# Designing a minibinder against a Bacteroidota gliding motility protein

Target, a gliding motility protein from Bacteroidota: MKSISLIIAIAMSVSLIAQNNEKGDKKSNEIMDKFTVKTESYNNFMAEFTYKMENEEAGIDESKVGELTVEGNKYNLKIAGQEVISDGETIWTYIEDAEEVQVNDVEEGEDAITPNNLLTAYNKDYKSNFVKEAFVYGTSAYIIDLKPSEGKSFSKVRLTIDKEELQILEITIFDKNGSTYSYIISKFDPNIEIDEGLFSFDSNKFPDVDVVDMR

Starting binder: MFDFDEIFDVLDKIIKEFDKLIDIIIKTQKNPEKEKEYEEALEKLRKLFDKRPVELVEAYIRSMRRQ

Folding the sequences together gives this model.
Amino acid sequence: MKSISLIIAIAMSVSLIAQNNEKGDKKSNEIMDKFTVKTESYNNFMAEFTYKMENEEAGIDESKVGELTVEGNKYNLKIAGQEVISDGETIWTYIEDAEEVQVNDVEEGEDAITPNNLLTAYNKDYKSNFVKEAFVYGTSAYIIDLKPSEGKSFSKVRLTIDKEELQILEITIFDKNGSTYSYIISKFDPNIEIDEGLFSFDSNKFPDVDVVDMR
Amino acid sequence: MFDFDEIFDVLDKIIKEFDKLIDIIIKTQKNPEKEKEYEEALEKLRKLFDKRPVELVEAYIRSMRRQ
């Protein structure tokens, strides 16, 4: 499983600005600040992306196409023959080929809230650097590297950000073993009209589906 | 406020799982006597790759709620 999705790149941008990141170079911090302000201004967004894992030595070259829609605490993620849906309280994992939906509570999953989650976030164990401007995907883009502290299994995360739109175009994680994990954004639409049914699963509309309620 | 250090820690744990499987694949990929081990590791890698970026989406959403 890839470690940085489009959503994680947005999260990393917000944390940089909220924490007043002084470890990055000035230009990368200015770009990340503007990117985050713009991204936080959206009521919702949809993104289409390609998710890739590559390792030449192992002969690995895998990719899948995905689609993510987010509004507030609600989401719909289509990837790898699954549709994962949340209305902010319930998570449905629909597996079409298996005719199965798994049902979980958001609050009982990995959402265990402890004081440590609020208090341990505040050491910036990464450094951001502006690498270059480049022409990629038919547009001018900023290339920014985020380098973690020593001891991590990856050496850096590279962000490719459209210069004019300040939108993520690509996120690539460079593993120390020579693997790369990439998210390549083919379409990004902020502030769209969203059907009410996108963020919930109605099992009554799928009478052949096995409901696995894990709540 | 997002916990950026926790996101990198989660990322590190996920990548370490990939690393273990990739190491097995590299060590077994050209050895006919270990074909089953190779195929099992490759299958696990593909399942891990396919399985649930939901954990990362949920971590992001939880961080948004706390602000």

All structures and changes in binding described here were computed, not measured in the laboratory.

## The helices around target M53 and E62

The first variant introduced F2→Y, F18→V and L45→R into the starting binder, and predicted affinity fell sharply. F2, in the N-terminal loop, had only grazed target A121, whereas F18 in helix 1 had rested against target M53 and Y181, and L45 in helix 2 against target M53 and I60. The variant could not be placed reliably. Shrinking one hydrophobic side chain and charging another may have spoiled their shared patch. The starting design remained the template for further substitutions.

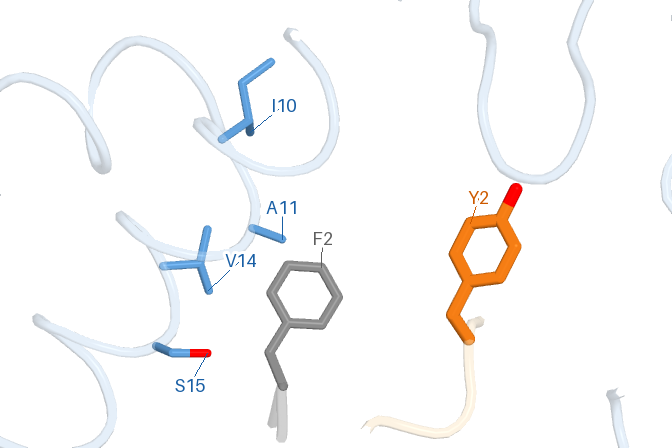
F2→Y, overlaid on the earlier pose near target I10, A11, V14 and S15, with the old side chain gray, the new one orange and target residues blue. Each close-up shows one of several predicted models, with close polar atoms joined by dashes; the text follows the consensus of the predictions, so the two can differ.

With D9→K in helix 1, Q29→K at its end and L45→W in helix 2, the modelled interface improved. K9 gave up a salt bridge to target K152, while K29 kept the hydrogen bond to the backbone of target E57. W45 retained target M53 and I60 and also reached E62. The binder shifted, bringing its I22 against target M53 and A58. The broad indole ring plausibly covered this patch better, although its contribution was not isolated. This variant became the template.

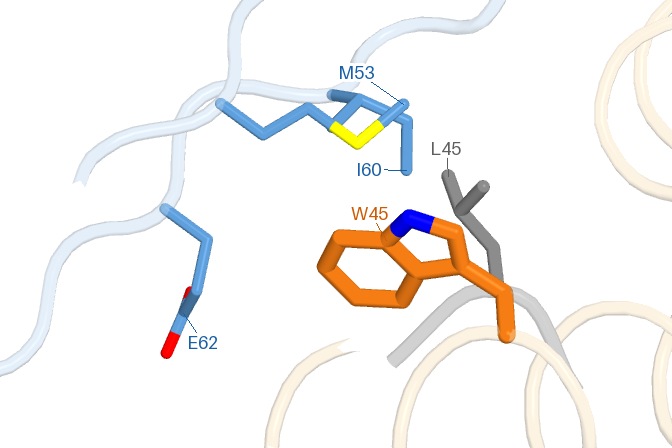
L45→W beside target M53, I60 and E62.

Combining F18→I, I22→Y and L56→I made the modelled interface deteriorate severely. In the template, F18 and I22 of helix 1 both lay against target M53, and L56 of helix 2 met target Y183. No dependable pose emerged for the variant. Losing one aromatic ring and inserting another a helical turn away may have disrupted the fit, and the template was kept.

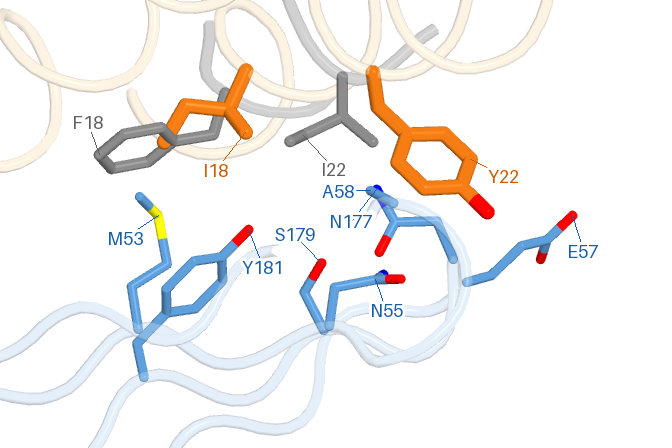
I22→Y and F18→I among target M53, A58, N177 and Y181.

The single substitution R46→V, in helix 2, lowered predicted affinity. Arginine had formed a salt bridge with target E62, which the short, uncharged valine could not replace. Binder F49 gained a backbone hydrogen bond to target Y51, but binder P53 lost contact with target I79. The missing charge pair was a likely cause, and R46 stayed.

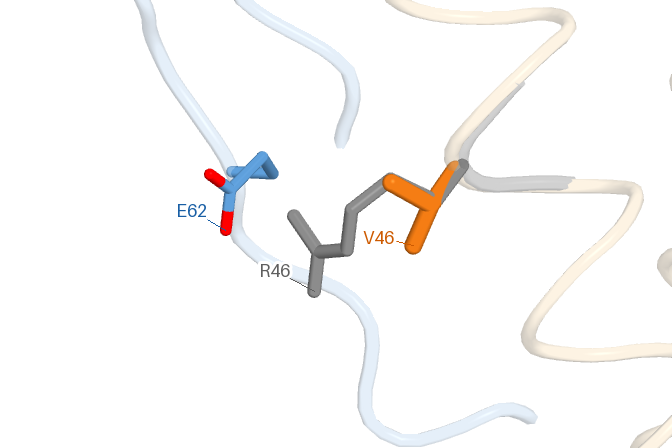
R46→V beside target E62.

## Along helix 1 and toward the end of helix 2

The next variant carried D5→S in helix 1 with R52→M and M64→R in helix 2, and predicted affinity rose. S5 hydrogen-bonded with target D125 without placing a negative charge beside it. Where R52 had merely brushed target Y51, M52 settled against target Y181. R64 traded methionine's contact with target E40 for a hydrogen bond to the backbone of target G72. Binder P53 and V54 also gained contacts with target Y183 and L77, respectively. Any of the substitutions could have helped, and all entered the template.

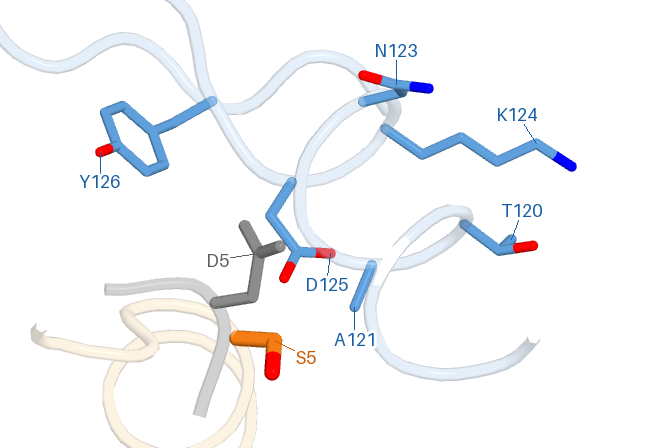
D5→S near target N123, K124, D125 and Y126.

After F18→M, D19→T and R64→V, the modelled interface deteriorated. M18 kept target Y181 but lost M53. T19, in helix 1, removed a like charge near target D175, yet only touched target N177 where aspartate had hydrogen-bonded to it. V64 lost the bond to target G72. These losses apparently outweighed any relief from repulsion, and the variant was set aside.

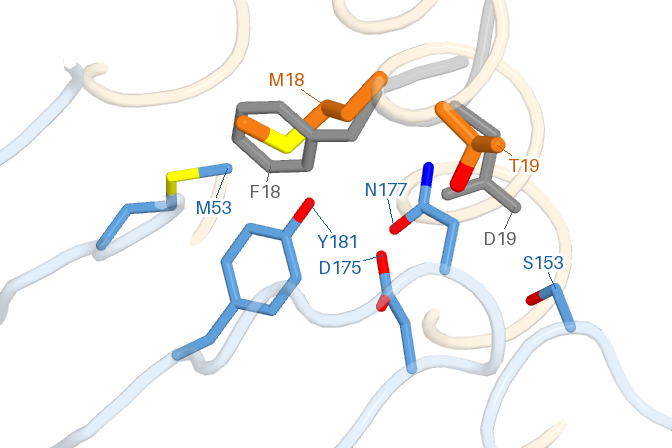
D19→T and F18→M with target M53, D175, N177 and Y181.

Together, F8→I, I22→A and R46→N reduced predicted affinity. The ring of F8 in helix 1 had nestled among target Y126, L146, P148, F154 and V157, whereas isoleucine reached only target K152 and F154. A22 lost target M53 and scarcely met A58. R46 had no stable partner in this template, and N46 only skimmed target E62, so reduced hydrophobic packing seemed the likelier cause. The template stood.

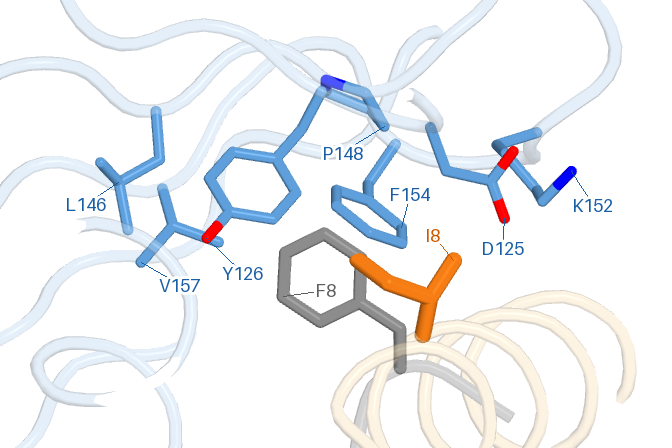
F8→I among target Y126, L146, P148, K152, F154 and V157.

The substitution D12→E, in helix 1, left predicted affinity essentially unchanged. Like aspartate, glutamate lay against target K152 and hydrogen-bonded to both the backbone and side chain of target S153. The site appeared to tolerate an extra methylene group when the carboxylate was preserved. The template kept D12.

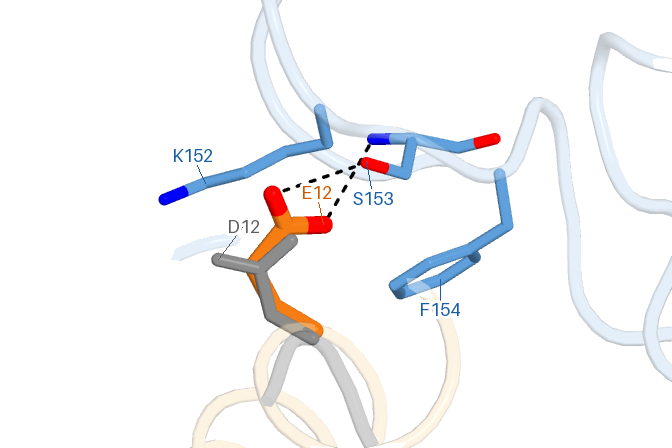
D12→E beside target K152, S153 and F154.

With I61→L, late in helix 2, the modelled interface held about steady. Leucine maintained the contact with target N73 and added one with target Y75. The two side chains have similar size and hydrophobicity, which probably made them interchangeable here, and I61 was retained.

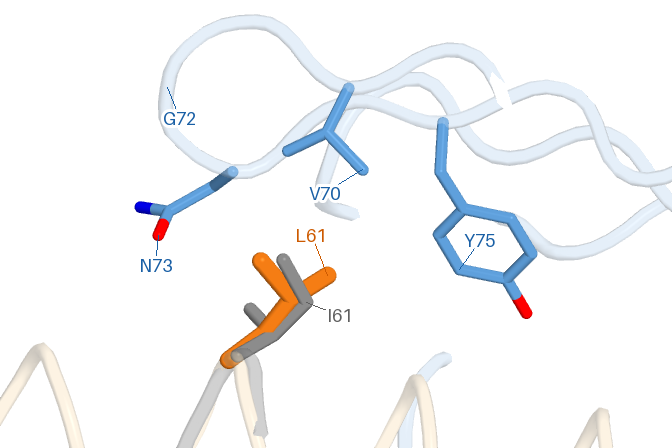
I61→L near target V70, G72, N73 and Y75.

A variant bearing F8→I, I22→T and R66→K showed a steep fall in predicted affinity. I8 met only target Y126 and K152, and the more polar T22 made glancing contacts in place of isoleucine's hold on target M53 and A58. Neither residue at binder position 66, in the C-terminal loop, had a lasting partner. The binder moved, and its L11 left target F154. The variant was dropped, with the losses again suggesting a need for hydrophobic bulk at positions 8 and 22.

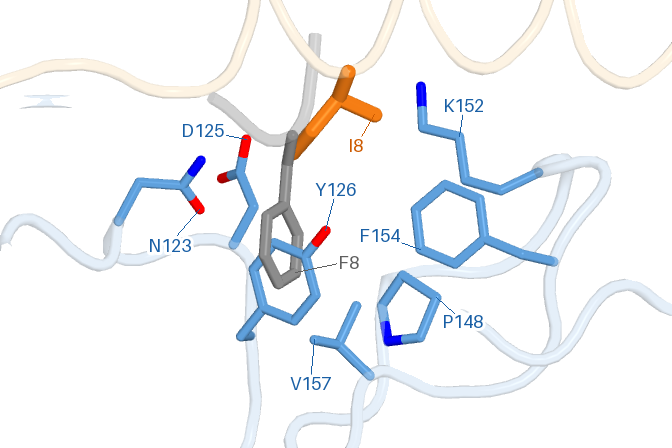
F8→I with target Y126, P148, K152 and F154.

When F2→E, I15→A and R46→V were combined, the modelled interface deteriorated markedly. In this template F2 lay against target T36 and T39 and bonded through its backbone to target E40; glutamate kept none of this. I15, in the middle of helix 1, had fitted among target S153, F154, D175 and Y181, a site that alanine hardly reached. Position 46 lacked a stable contact before and after. Removing either hydrophobic side chain could explain the result, and nothing was carried forward.

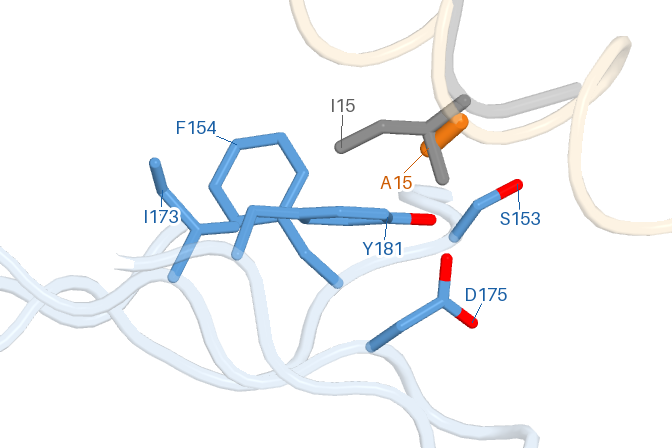
I15→A among target S153, F154, I173, D175 and Y181.

## Contacts around target Y75 and S153

On its own, E58→Q in helix 2 raised predicted affinity. Glutamine preserved the hydrogen bond to target Y75 while removing a negative charge. Binder I25, M52 and V57 gained contacts with target A58, Y51 and L77, respectively, although binder F49 left target K52 and binder D50 lost a salt bridge to target K64. A neutral amide generally costs less to withdraw from water than a carboxylate, which may explain the gain. This variant became the template.

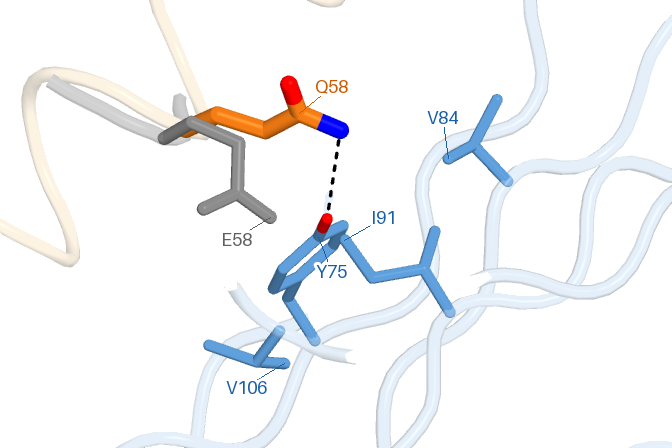
E58→Q near target Y75, V84, I91 and V106.

Another acid-to-amide substitution, D12→N, caused a large fall in predicted affinity. Asparagine still touched target K152 and bonded to the backbone of target S153, but lost the bond to that serine's side chain. Binder M1 and I15 also lost contacts with target E40 and D175, respectively. Since glutamate had been tolerated, this position probably needed a carboxylate, a strong hydrogen-bond acceptor whose charge suits the nearby lysine. D12 remained.

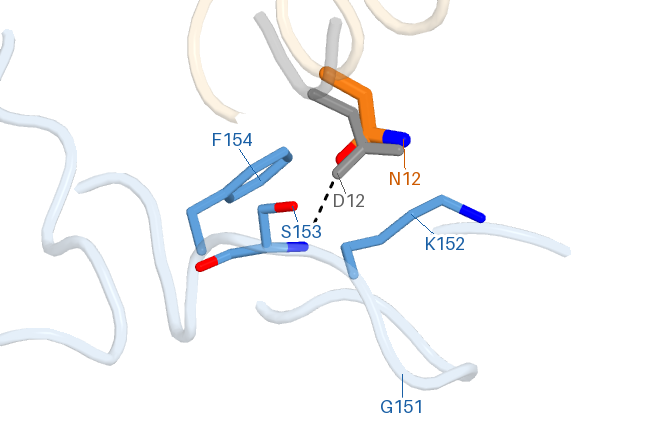
D12→N beside target G151, K152, S153 and F154.

The set S5→R, V57→R and R65→Y made the modelled interface much worse. R5 met target A121 instead of lying loosely by target D125 and Y126. In helix 2, V57 had sat against target L68, Y75 and L77; arginine kept Y75 and reached V70 but lost both leucines. Nearby, Y65 gained a hydrogen bond to the backbone of target G72, yet the binder shifted and its Q58 lost the bond to target Y75. A long, charged residue in valine's hydrophobic site was a plausible cause. The template was unchanged.

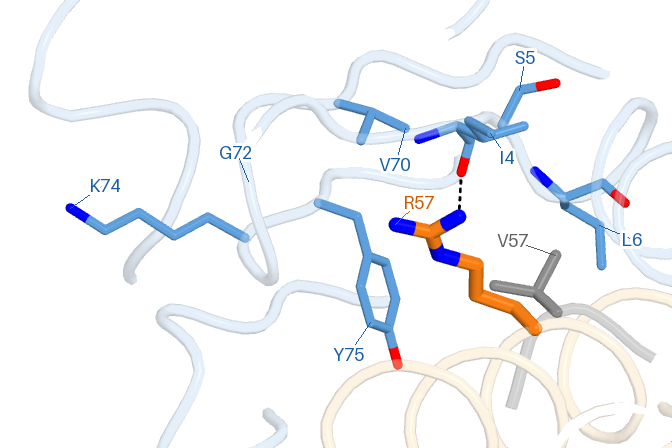
V57→R near target V70, G72, K74 and Y75.

With I15→N, K16→N and R64→H, predicted affinity dropped steeply. Of isoleucine's partners, N15 retained only target Y181, while its helix 1 neighbour at position 16 remained marginal to the interface. H64 lost arginine's hydrogen bond to target G72, and the binder changed position. As with alanine earlier, the result was consistent with a need for a substantial nonpolar side chain at position 15, though neither variant tested that alone. These substitutions were not kept.

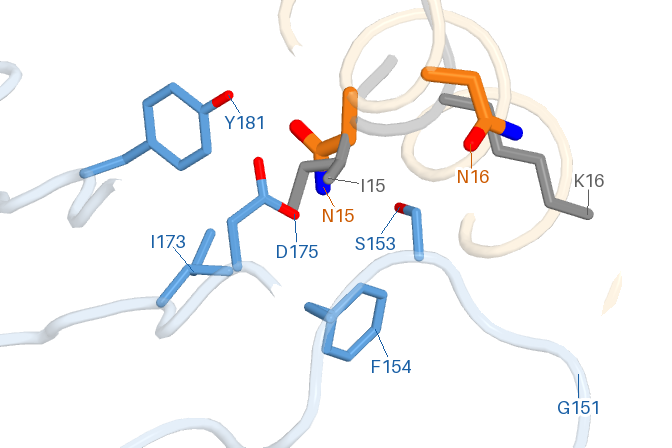
I15→N and K16→N with target G151, S153, F154, D175 and Y181.

## The terminal loops and adjoining helices

Introducing D3→L, L11→Q and I26→V worsened the modelled interface. In the N-terminal loop, L3 reached target L118 where aspartate had lacked a regular partner. In helix 1, Q11 kept target I173 but lost F154, and V26 preserved the contacts with target E57 and A58. The binder settled differently, its M1 and F2 losing their backbone bonds to target E40. Either the polar glutamine or the rearranged N-terminus could have been responsible, and the template was retained.

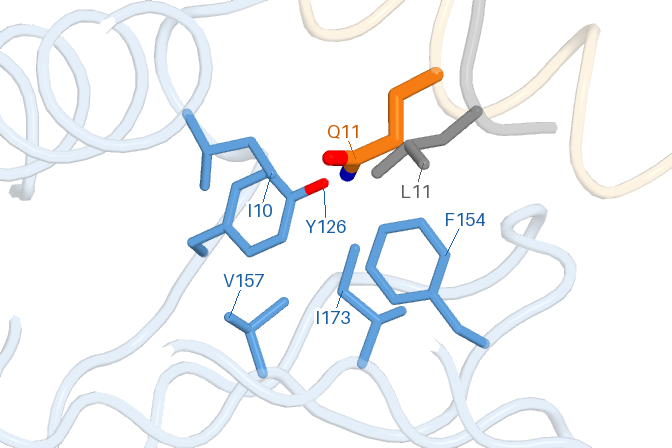
L11→Q among target Y126, F154, V157 and I173.

The substitutions D12→Y, I61→Y and R66→Y sent predicted affinity sharply down. Y12 lost the hydrogen bonds to target S153 and the contact with target K152. Y61 still lay against target N73 and Y75, while position 66 stayed peripheral. The binder was displaced and its N-terminus lost target T36 and E40. Given the earlier results at position 12, removal of the carboxylate was the likeliest cause. The variant was discarded.

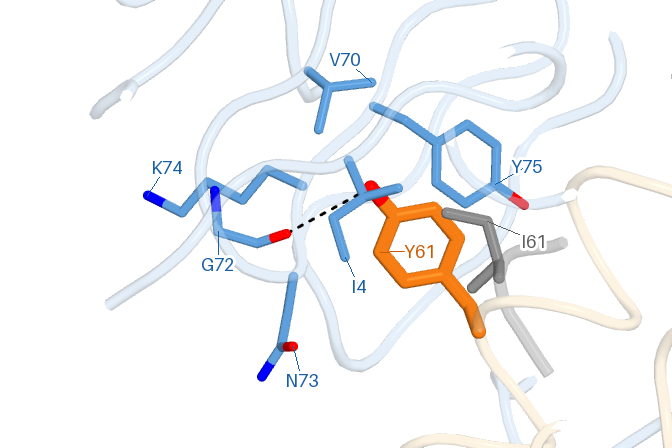
I61→Y near target V70, G72, N73 and Y75.

Following F2→K, D19→H and R46→K, the modelled interface deteriorated. F2 had engaged target F35, T36 and E40, whereas K2 met target I113 in an altered pose, and binder F4 lost target M32 and L146. K46, although still positive, did not reproduce the salt bridge that R46 made to target E62 in this template. H19 replaced a like-charge approach to target D175 with a hydrogen bond, but any benefit was apparently outweighed. None of these substitutions was adopted.

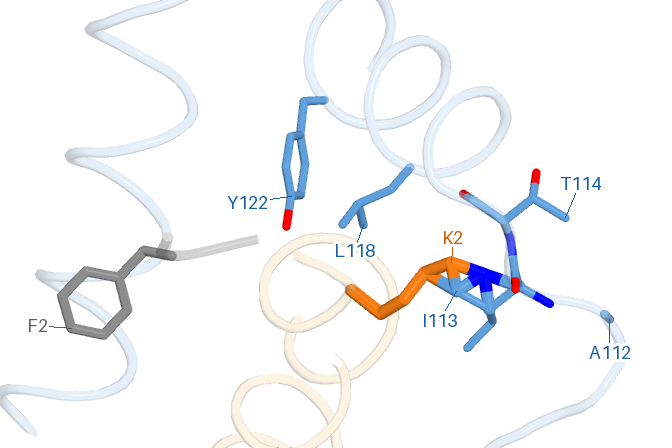
F2→K, with the old binder overlaid on the new pose, near target A112, I113, L118 and Y122.

## The interface as a whole

The best design was the template established by E58→Q, which also carried D5→S, D9→K, Q29→K, L45→W, R52→M and M64→R. Its modelled interface was confidently placed and far better than that of the starting binder.

Final binder: MFDFSEIFKVLDKIIKEFDKLIDIIIKTKKNPEKEKEYEEALEKWRKLFDKMPVELVQAYIRSRRRQ

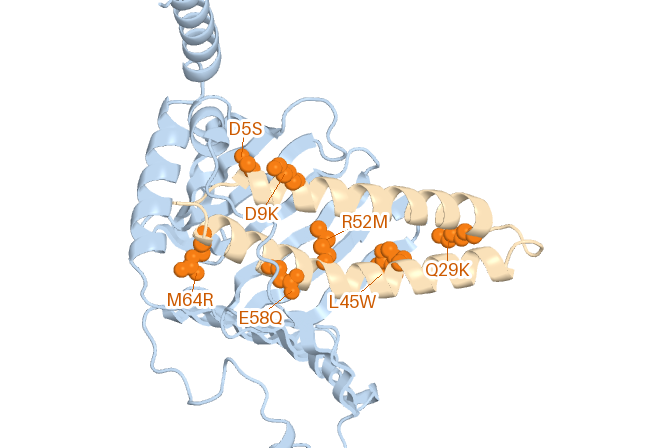
The final complex, with the target pale blue, the binder pale orange and side chains that differ from the start shown as orange spheres.

The predictions favored a hydrophobic face along binder helix 1: an aromatic F8 among target Y126, P148 and F154, aliphatic L11 and I15 against target F154, and F18 and I22 over target M53. Binder F2 extended this face to target F35 and T36. On helix 2, they favored a large nonpolar W45 beside target M53 and I60, M52 against target Y51 and Y181, and a compact V57 by target L68 and L77. These preferences were inferred from combined substitutions, so their individual weights remained uncertain.

The clearest evidence concerned polar positions. The predictions favored a carboxylate, either aspartate or glutamate, at binder position 12 facing target K152 and S153, arginine over valine at 46 near target E62, and glutamine over glutamate at 58 beside target Y75. Binder position 61 accepted isoleucine or leucine. The predictions argued against neutralizing position 12, shrinking the hydrophobic side chains at 8, 15, 18 and 22, or placing polar or charged residues at 2, 11, 15, 22, 45 and 57.